Changes to a minibinder against 6-carboxy-5,6,7,8-tetrahydropterin synthase

The target was bacterial 6-carboxy-5,6,7,8-tetrahydropterin synthase.

Target sequence: MAQRFVLKTLLDFASAHSLRGYPGDCAKLHGHNWKIEVQVRGEKLNEIGMVIDFKEIKRHAKEVIKELDHSFLNDHEHFQEVNPTAENIAVYLFDEINKRISTDAVAMHSITVWENDRNCVTYSND

Starting binder sequence: DLEELLALLAKDDEEGMEKFLELLLKYVKEDKISREEFRQLTSAFMKFAFKFFDKNYDSDDEEKFDKFWKYIAEKFNKIIDLFEKLNQ

Structure prediction before any mutation:
């Protein structure tokens, strides 16, 4: 039986956004304290018994999140092309973090984006 | 007009922010702001708002962030609503 480990770490950032072309109060300008669950997977343990150090996951994730933190997301190059919805934020974070962490042994599993304490989106690429 | 509005944000204080919002609303009512100008002013105002928050508050204080941003959003969304109504 093949084993699989899924490592999860939590990060956050604050930003403002609006959703172009969407009617209603939720589409208007507002701020969020975003909670991000970064999940990384692997099937093999290294010599000390880890898939990857959580500090390395956090370091790579923080490099990506730094671009979005305390900013108006609609001004970000990527979000000028697509609305900064929780879904599109999740896809962006997944792809950008995966570029940094991916190896033969380690890959992104999923990103979960919480826009508040009740609503979240999880993106995975299978 | 654009330079005057941007100069108010450059003061980097609450008085400048309030005058910016007041004058922007006036110019929107008078149909003096193009859609591109409004986009630029929105971007500039958002940069100001985050800078102002970081200067005056603990950036890790979620409760003050939520309160500040609720205040900002209430003020600026009224201007957005009027702009879109007049320029649809």
């Amino acid at each position: 039986m093949a084993q699989r480990f899924v490592l999860k770490t939590l990060l956050d950032f604050a930003s403002a956004h609006s959703l172009r072309g969407y009617p209603g109060d939720c589409a208007k300008l507002h701020g969020h304290n975003w909670k991000i669950e970064v999940q990384v997977r692997g099937e093999k343990l290294n010599e000390i018994g880890m898939v990857i150090d959580f500090k390395e996951i956090k370091r790579h994730a923080k490099e990506v999140i730094k671009e979005l933190d305390h900013s108006f997301l609609n001004d970000h190059e990527h979000f000028q092309e697509v609305n900064p919805t929780a879904e599109n934020i999740a896809v962006y974070l997944f792809d950008e973090i995966n570029k940094r962490i991916s190896t033969d042994a380690v890959a992104m599993h999923s990103i979960t984006v919480w826009e508040n304490d009740r609503n979240c989106v999880t993106y995975s690429n299978d | 007009d654009l330079e005057e509005l941007l100069a108010l944000l450059a003061k980097d204080d609450e008085e400048g922010m309030e005058k910016f919002l007041e004058l922007l609303l006036k110019y929107v009512k008078e149909d003096k702001i193009s859609r591109e100008e409004f986009r630029q002013l929105t971007s500039a105002f958002m940069k100001f708002a985050f800078k102002f928050f970081d200067k005056n508050y603990d950036s890790d204080d979620e409760e003050k962030f939520d309160k500040f941003w609720k205040y900002i959003a209430e003020k600026f969304n009224k201007i957005i609503d009027l702009f879109e109504k007049l320029n649809q």

All structures and binding outcomes described here were predicted by computer, and none was measured.

The first candidate made the changes M46->V + F76->W in the starting design. Binder M46, in helix 3, had rested against target L29 and F72, and binder F76, in helix 4, against L29. Predicted affinity rose, and this became the working design. Valine kept the methionine's partners and added target A16, tryptophan stayed on L29, and binder R39 gained a salt bridge to target D75. The pair may have fitted better around L29, though this candidate could not separate their contributions.

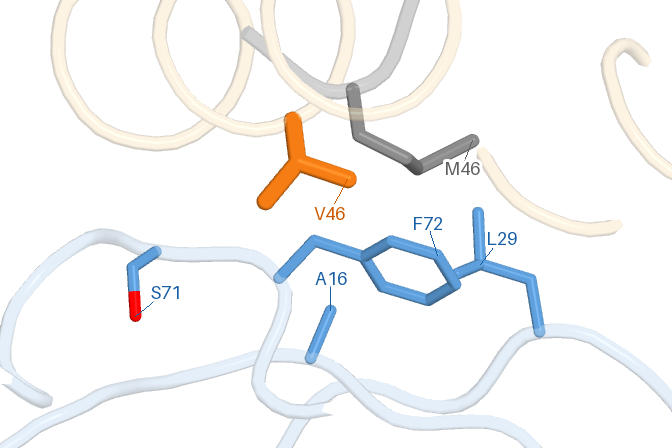
M46->V with target A16, L29, S71 and F72, showing the old side chain in gray, the new one in orange and target residues in blue. Each close-up shows one of several predicted models, with close polar atoms joined by dashes; the discussion ignores those that don't recur across predictions.

F50->N replaced a helix 3 ring that lay against target A14, S15 and H70. Predicted affinity fell sharply, and the change was dropped. The binder could no longer be placed reliably on the target. A small polar amide probably could not stand in for the ring's broad nonpolar surface.

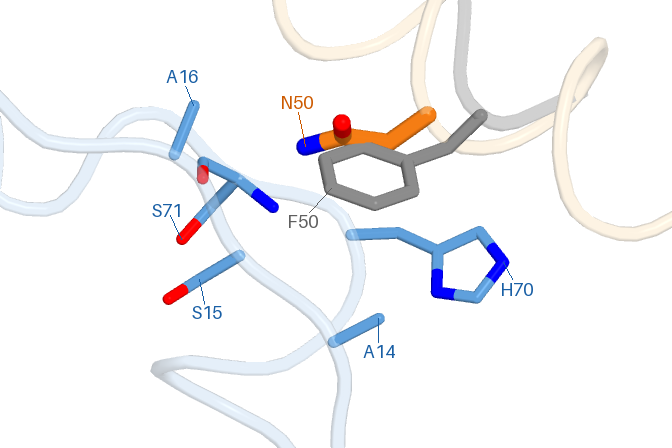
F50->N laid onto the earlier design's pose, with target A14, S15, A16, H70 and S71.

R39->L removed the helix 3 arginine that paired with target D75. Predicted affinity increased, so L39 was carried forward. The leucine sat against target F72 and D75. Nonpolar contact beside the aromatic ring may have been worth more than the salt bridge, since charge pairs often contribute little when exposed to water.

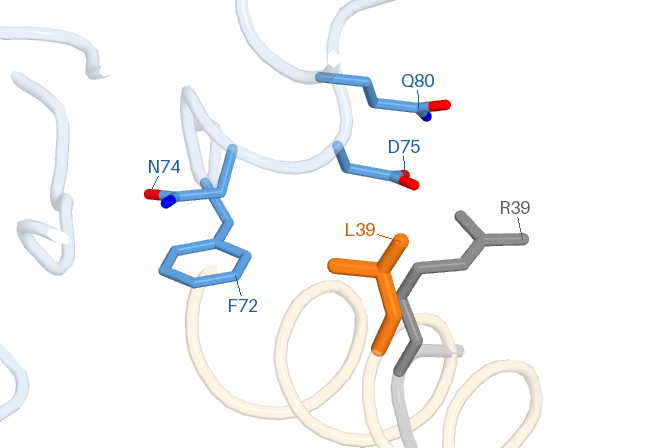
R39->L with target F72, N74, D75 and Q80.

Next, F50->S put serine in place of the ring touching target A14, S15 and H70. The result was a large decrease in predicted affinity, and F50 stayed. No dependable bound arrangement emerged. Like asparagine, serine was presumably too small and polar to cover this patch.

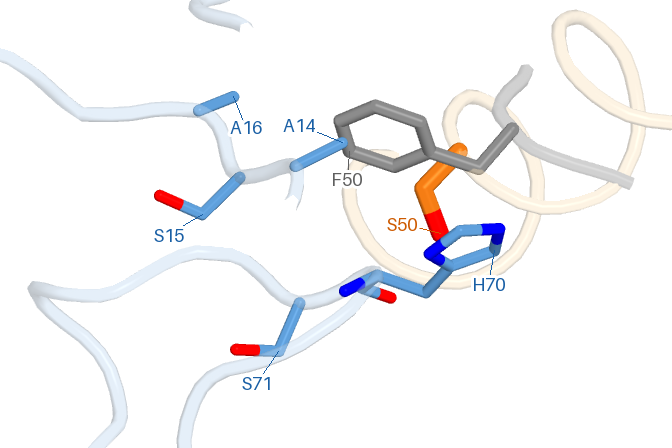
F50->S laid onto the earlier design's pose, with target A14, S15, A16, H70 and S71.

In helix 4, F65->V exchanged a ring that contacted target A14, G31, H32 and N33. Predicted affinity fell steeply, leaving the working design as it was. Valine only grazed N33, and contacts from binder V46 to target S71 and binder W69 to target L29 disappeared. The short, branched side chain apparently could not reach the surface that phenylalanine had covered.

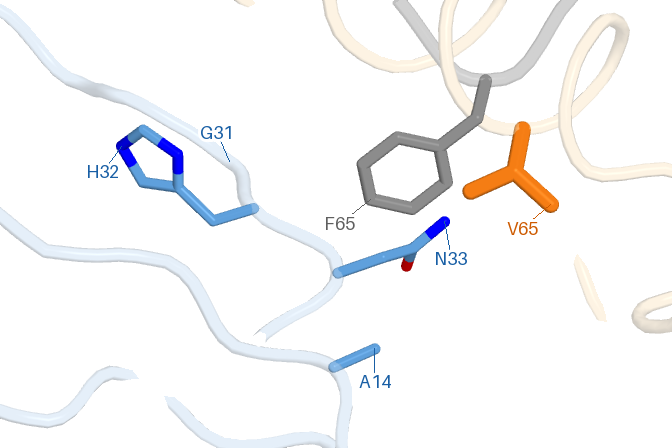
F65->V with target A14, G31, H32 and N33.

K47->R altered a helix 3 lysine that just brushed target H70. Predicted affinity was essentially unchanged, and the lysine was retained. Arginine made the same marginal contact, as seemed reasonable for a swap between long, positive side chains at the edge of an interface.

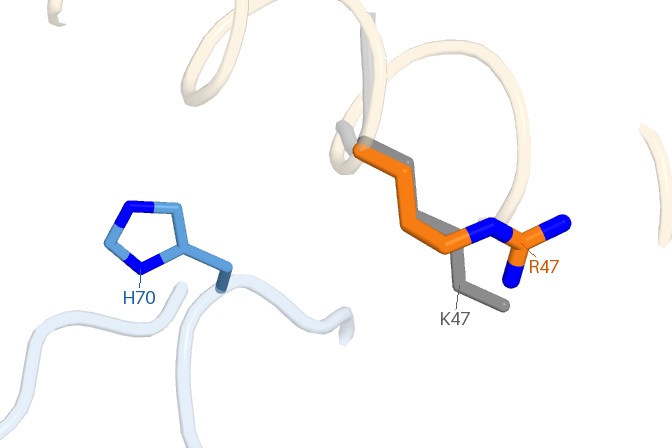
K47->R with target H70.

W69->M replaced the helix 4 tryptophan lying on target A16, L29 and G31. Predicted affinity rose, and M69 joined the working design. Methionine kept only the G31 contact, but the binder shifted on the target. Binder R35 and F38 now met target C26, binder L39 traded target F72 for G24, and binder V46 left target A16 and S71. Removing the bulky indole may have let helix 3 settle against the target loop around C26.

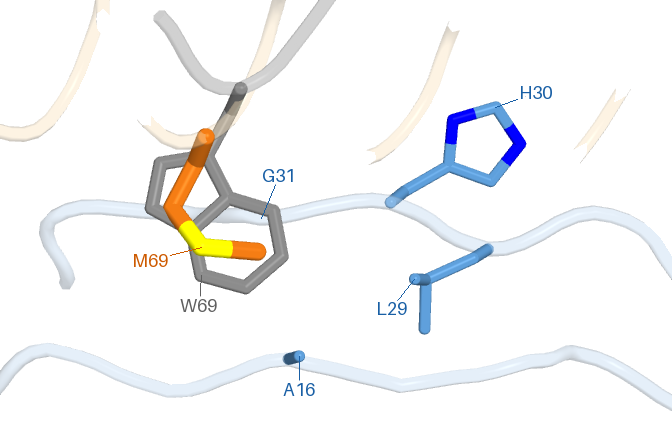
W69->M with target A16, L29, H30 and G31.

The next candidate combined V46->F + D66->T + W76->Y + E84->I. Binder V46 had touched target L29 and F72, and binder D66 had hydrogen bonded to target N33. Binder W76 had leaned on L29, while binder E84 lay near the like charge of target D25. Predicted affinity decreased greatly, and none of the changes was kept. With no trustworthy placement of the binder, the cause remained unclear. Crowding by a ring at position 46 was one possibility.

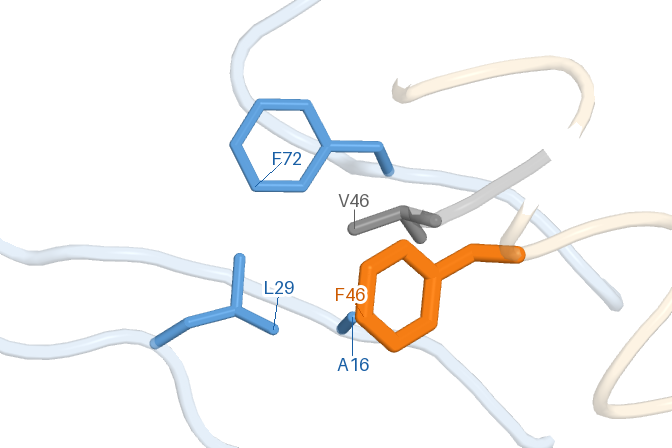
V46->F with target A16, L29 and F72.

K11->Q + T42->E + E62->K + I80->L came next. Binder K11 had no lasting contact with the target, binder T42 touched target F72, and binder I80 skimmed the target loop from C26 to L29. Binder E62 contacted target N33 and formed a salt bridge with target K35, but also sat near the negative target D12. Predicted affinity increased, and all four changes were adopted.

Binder K62 now formed a salt bridge with target D12 and retained the backbone hydrogen bond to N33. Binder E42 paired with target R20 while staying on F72, binder L80 settled against target C26, A27 and K28, and binder A73 picked up target L29. Binder Q11 still had no stable partner. Better charge matching and closer packing on the loop were both plausible reasons, but no single change could be credited.

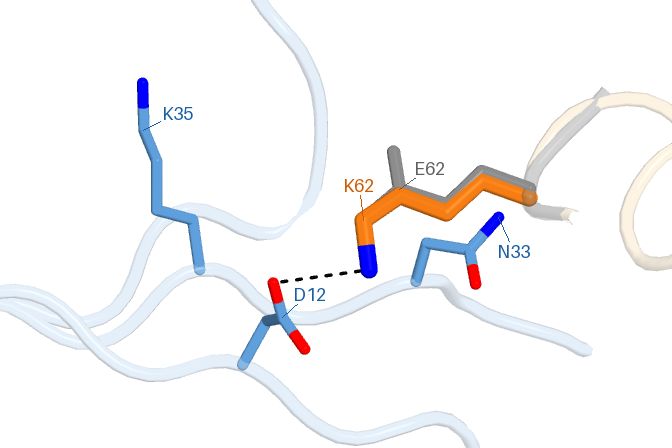
E62->K with target D12, N33 and K35.

W76->F restored the starting residue at a binder position facing target L29. Predicted affinity fell by a wide margin, so tryptophan remained. Phenylalanine still reached L29, but binder R35 and F38 lost target C26, and binder L39 lost target G24. The larger ring may have supported the arrangement that held helix 3 against this loop.

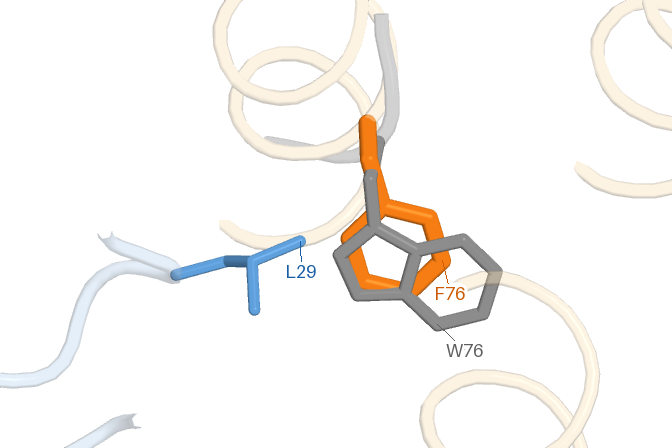
W76->F with target L29.

S43->T + D66->K changed binder residues that hydrogen bonded to target D75 and N33, respectively. Predicted affinity decreased, and the pair was set aside. Threonine touched target F72 and D75 without the hydrogen bond, and the new lysine scarcely reached N33. A salt bridge appeared between binder K47 and target D75 but seemingly did not compensate. Either change could have been responsible.

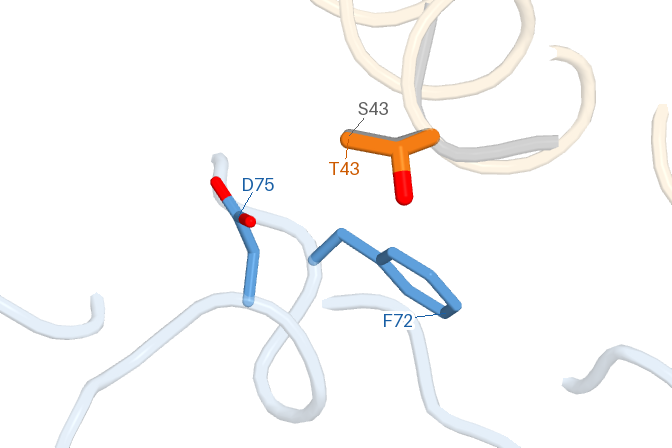
S43->T with target F72 and D75.

Another candidate carried R35->H + F65->P + F83->I + E84->K. Binder R35, F83 and E84 had all touched target C26, with E84 also near target D25, and binder F65 had covered target A14 and N33. A large fall in predicted affinity followed, and the working design stood. Binder H35 and K84 hydrogen bonded to the backbones of target G24 and C26, respectively, while P65 and I83 made no consistent contact with the target. Proline within helix 4 was a likely culprit because it disrupts helical hydrogen bonding, but it was not tested alone.

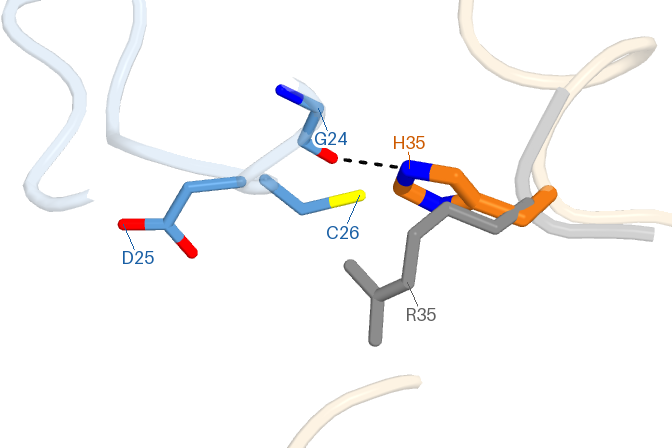
R35->H with target G24, D25 and C26.

F50->N + K62->L replaced the ring then lying on target S15, A16, H70 and S71, along with the lysine that engaged target D12 and N33. Predicted affinity decreased sharply, and both changes were discarded. The binder's position on the target became uncertain. F50->N alone had done the same earlier, so any added cost of losing the D12 salt bridge could not be judged.

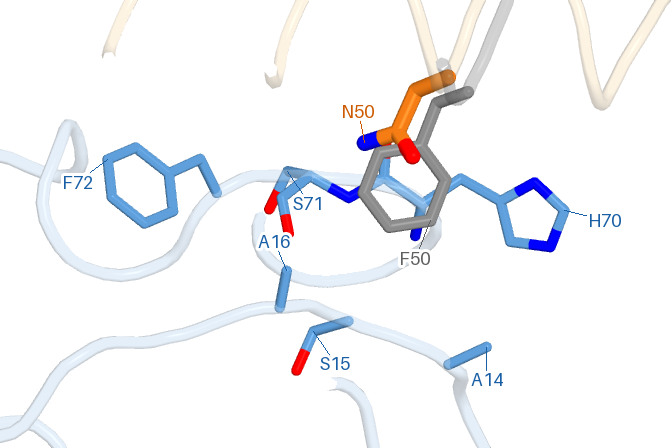
F50->N laid onto the earlier design's pose, with target residues including S15, A16, H70 and S71.

In E42->Q + F65->L, the outgoing glutamate had paired with target R20 and touched target F72, and the outgoing phenylalanine had contacted target A14 and N33. Predicted affinity held about level, and the candidate was not adopted. Glutamine kept F72 but lost the salt bridge. Leucine met target A14 and H70, and binder M69 gained target A14 and H32, while binder R35, F38 and L39 lost their contacts at target C26 and G24. Gains in one area may have offset losses in the other.

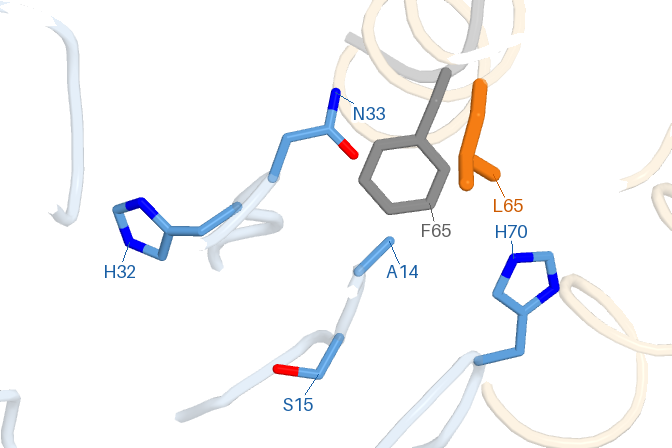
F65->L with target A14, S15, H32, N33 and H70.

D66->G removed the helix 4 side chain that hydrogen bonded to target N33. Predicted affinity fell, and aspartate was kept. Glycine made only faint contact with N33. Binder K62 and F65 also stopped packing against that residue, and target H70 gained binder F65 but lost binder F53. Beyond the missing hydrogen bond, glycine's flexibility may have loosened this stretch of helix.

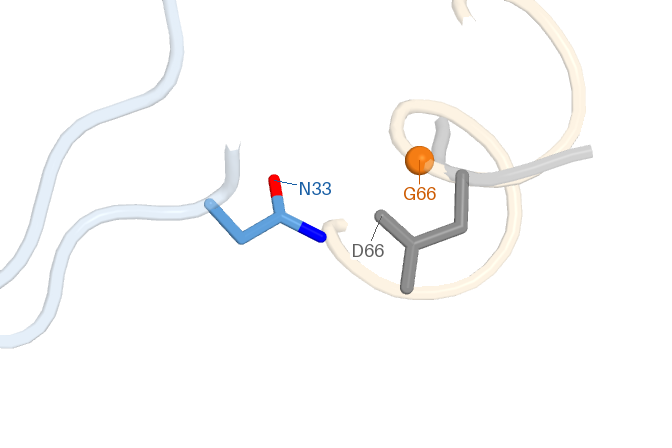
D66->G with target N33.

F65->L was then made alone, again replacing the ring on target A14 and N33. Predicted affinity rose, and L65 entered the working design. Leucine lay against target A14 and H70, and binder M69 extended to target A14 and H32. The gain came even though target N33 lost its hydrogen bond with binder D66 and its packing with binder K62, and binder F53 left H70. Leucine seemed long enough to reach the target where valine had not, while leaving room for M69. Comparison with E42->Q + F65->L suggested that glutamine had cancelled this benefit, perhaps by giving up the salt bridge to target R20.

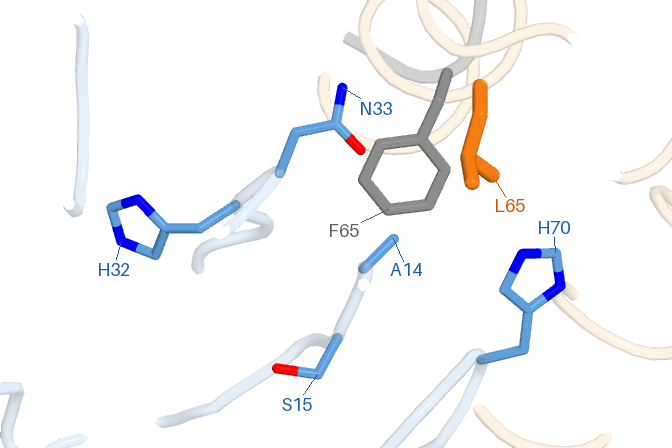
F65->L beside target A14, S15, H32, N33 and H70.

F50->Q + A73->M + N77->F + L80->E involved both interface helices. Binder F50 had covered target S15, A16, H70 and S71. Binder A73, N77 and L80 had lined the target loop from C26 to L29, with N77 hydrogen bonding to the L29 backbone. Predicted affinity fell far below that of the working design, and nothing was carried forward. No convincing complex was obtained. This matched the other polar replacements of F50, although the changes facing the loop could also have contributed.

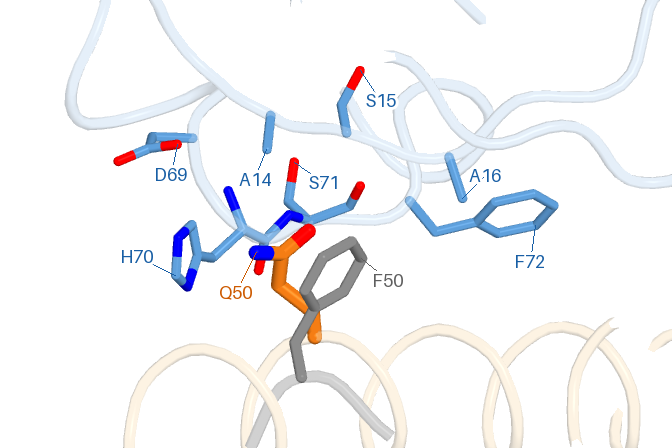
F50->Q laid onto the earlier design's pose, with target residues including S15, A16, H70 and S71.

L2->I + A73->F changed a helix 1 leucine with no regular target contact and the helix 4 alanine against target L29. Predicted affinity decreased steeply, and neither change was retained. Isoleucine likewise found no steady partner. Phenylalanine spread over target A16, L29, H30 and G31, but binder F50 lost A16, and binder L65 and M69 lost target A14. The new ring probably displaced its neighbors from the target, though an effect of L2->I was not excluded.

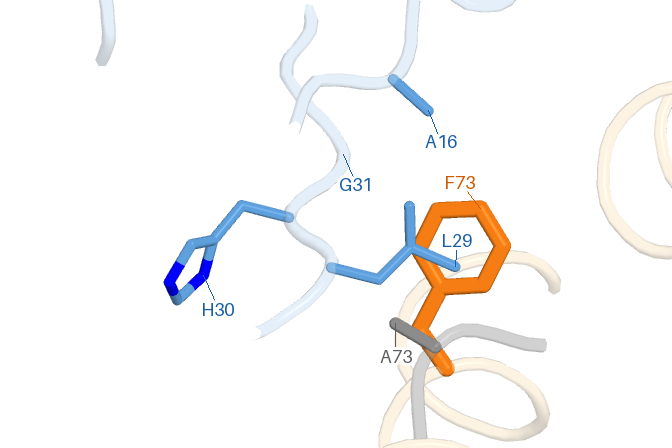
A73->F with target A16, L29, H30 and G31.

The best design overall was the one obtained by making F65->L alone. It carried K11->Q + R39->L + T42->E + M46->V + E62->K + F65->L + W69->M + F76->W + I80->L relative to the start. Its predicted affinity had risen greatly, and its interface was modelled with confidence.

Final binder sequence: DLEELLALLAQDDEEGMEKFLELLLKYVKEDKISREEFLQLESAFVKFAFKFFDKNYDSDDKEKLDKFMKYIAEKWNKILDLFEKLNQ

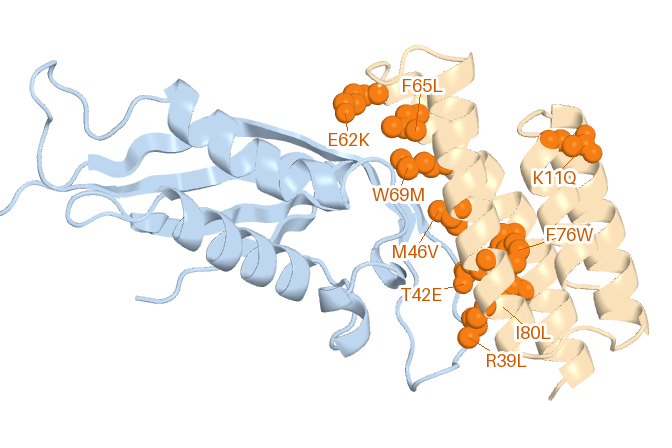
The whole final complex, with the target in pale blue, the binder in pale orange and side chains that differ from the start as orange spheres.

Taken together, the predictions favored a nonpolar center of well-matched side chains on binder helices 3 and 4. Phenylalanine at position 50 covered target S15, A16, H70 and S71. Leucine at 65 and methionine at 69 suited the surface around target A14 better than the original aromatic rings. Around target L29, the favored binder had tryptophan at 76 alongside the smaller V46 and A73, with N77 hydrogen bonding to the target backbone. Binder R35, F38, L39, L80, F83 and E84 enclosed the target loop at C26.

Around that center, the favored design matched charges, with binder E42 at target R20, binder K62 at target D12 and binder D81 at target K28, although only E42 had support from a direct comparison. It also kept the hydrogen bond from binder S43 to target D75. The predictions argued against small polar residues at binder position 50, valine at 65, glycine at 66 and a return to phenylalanine at 76. Proline at 65 and bulky rings at 46 or 73 also looked worth avoiding, with less certainty because they appeared only alongside other changes.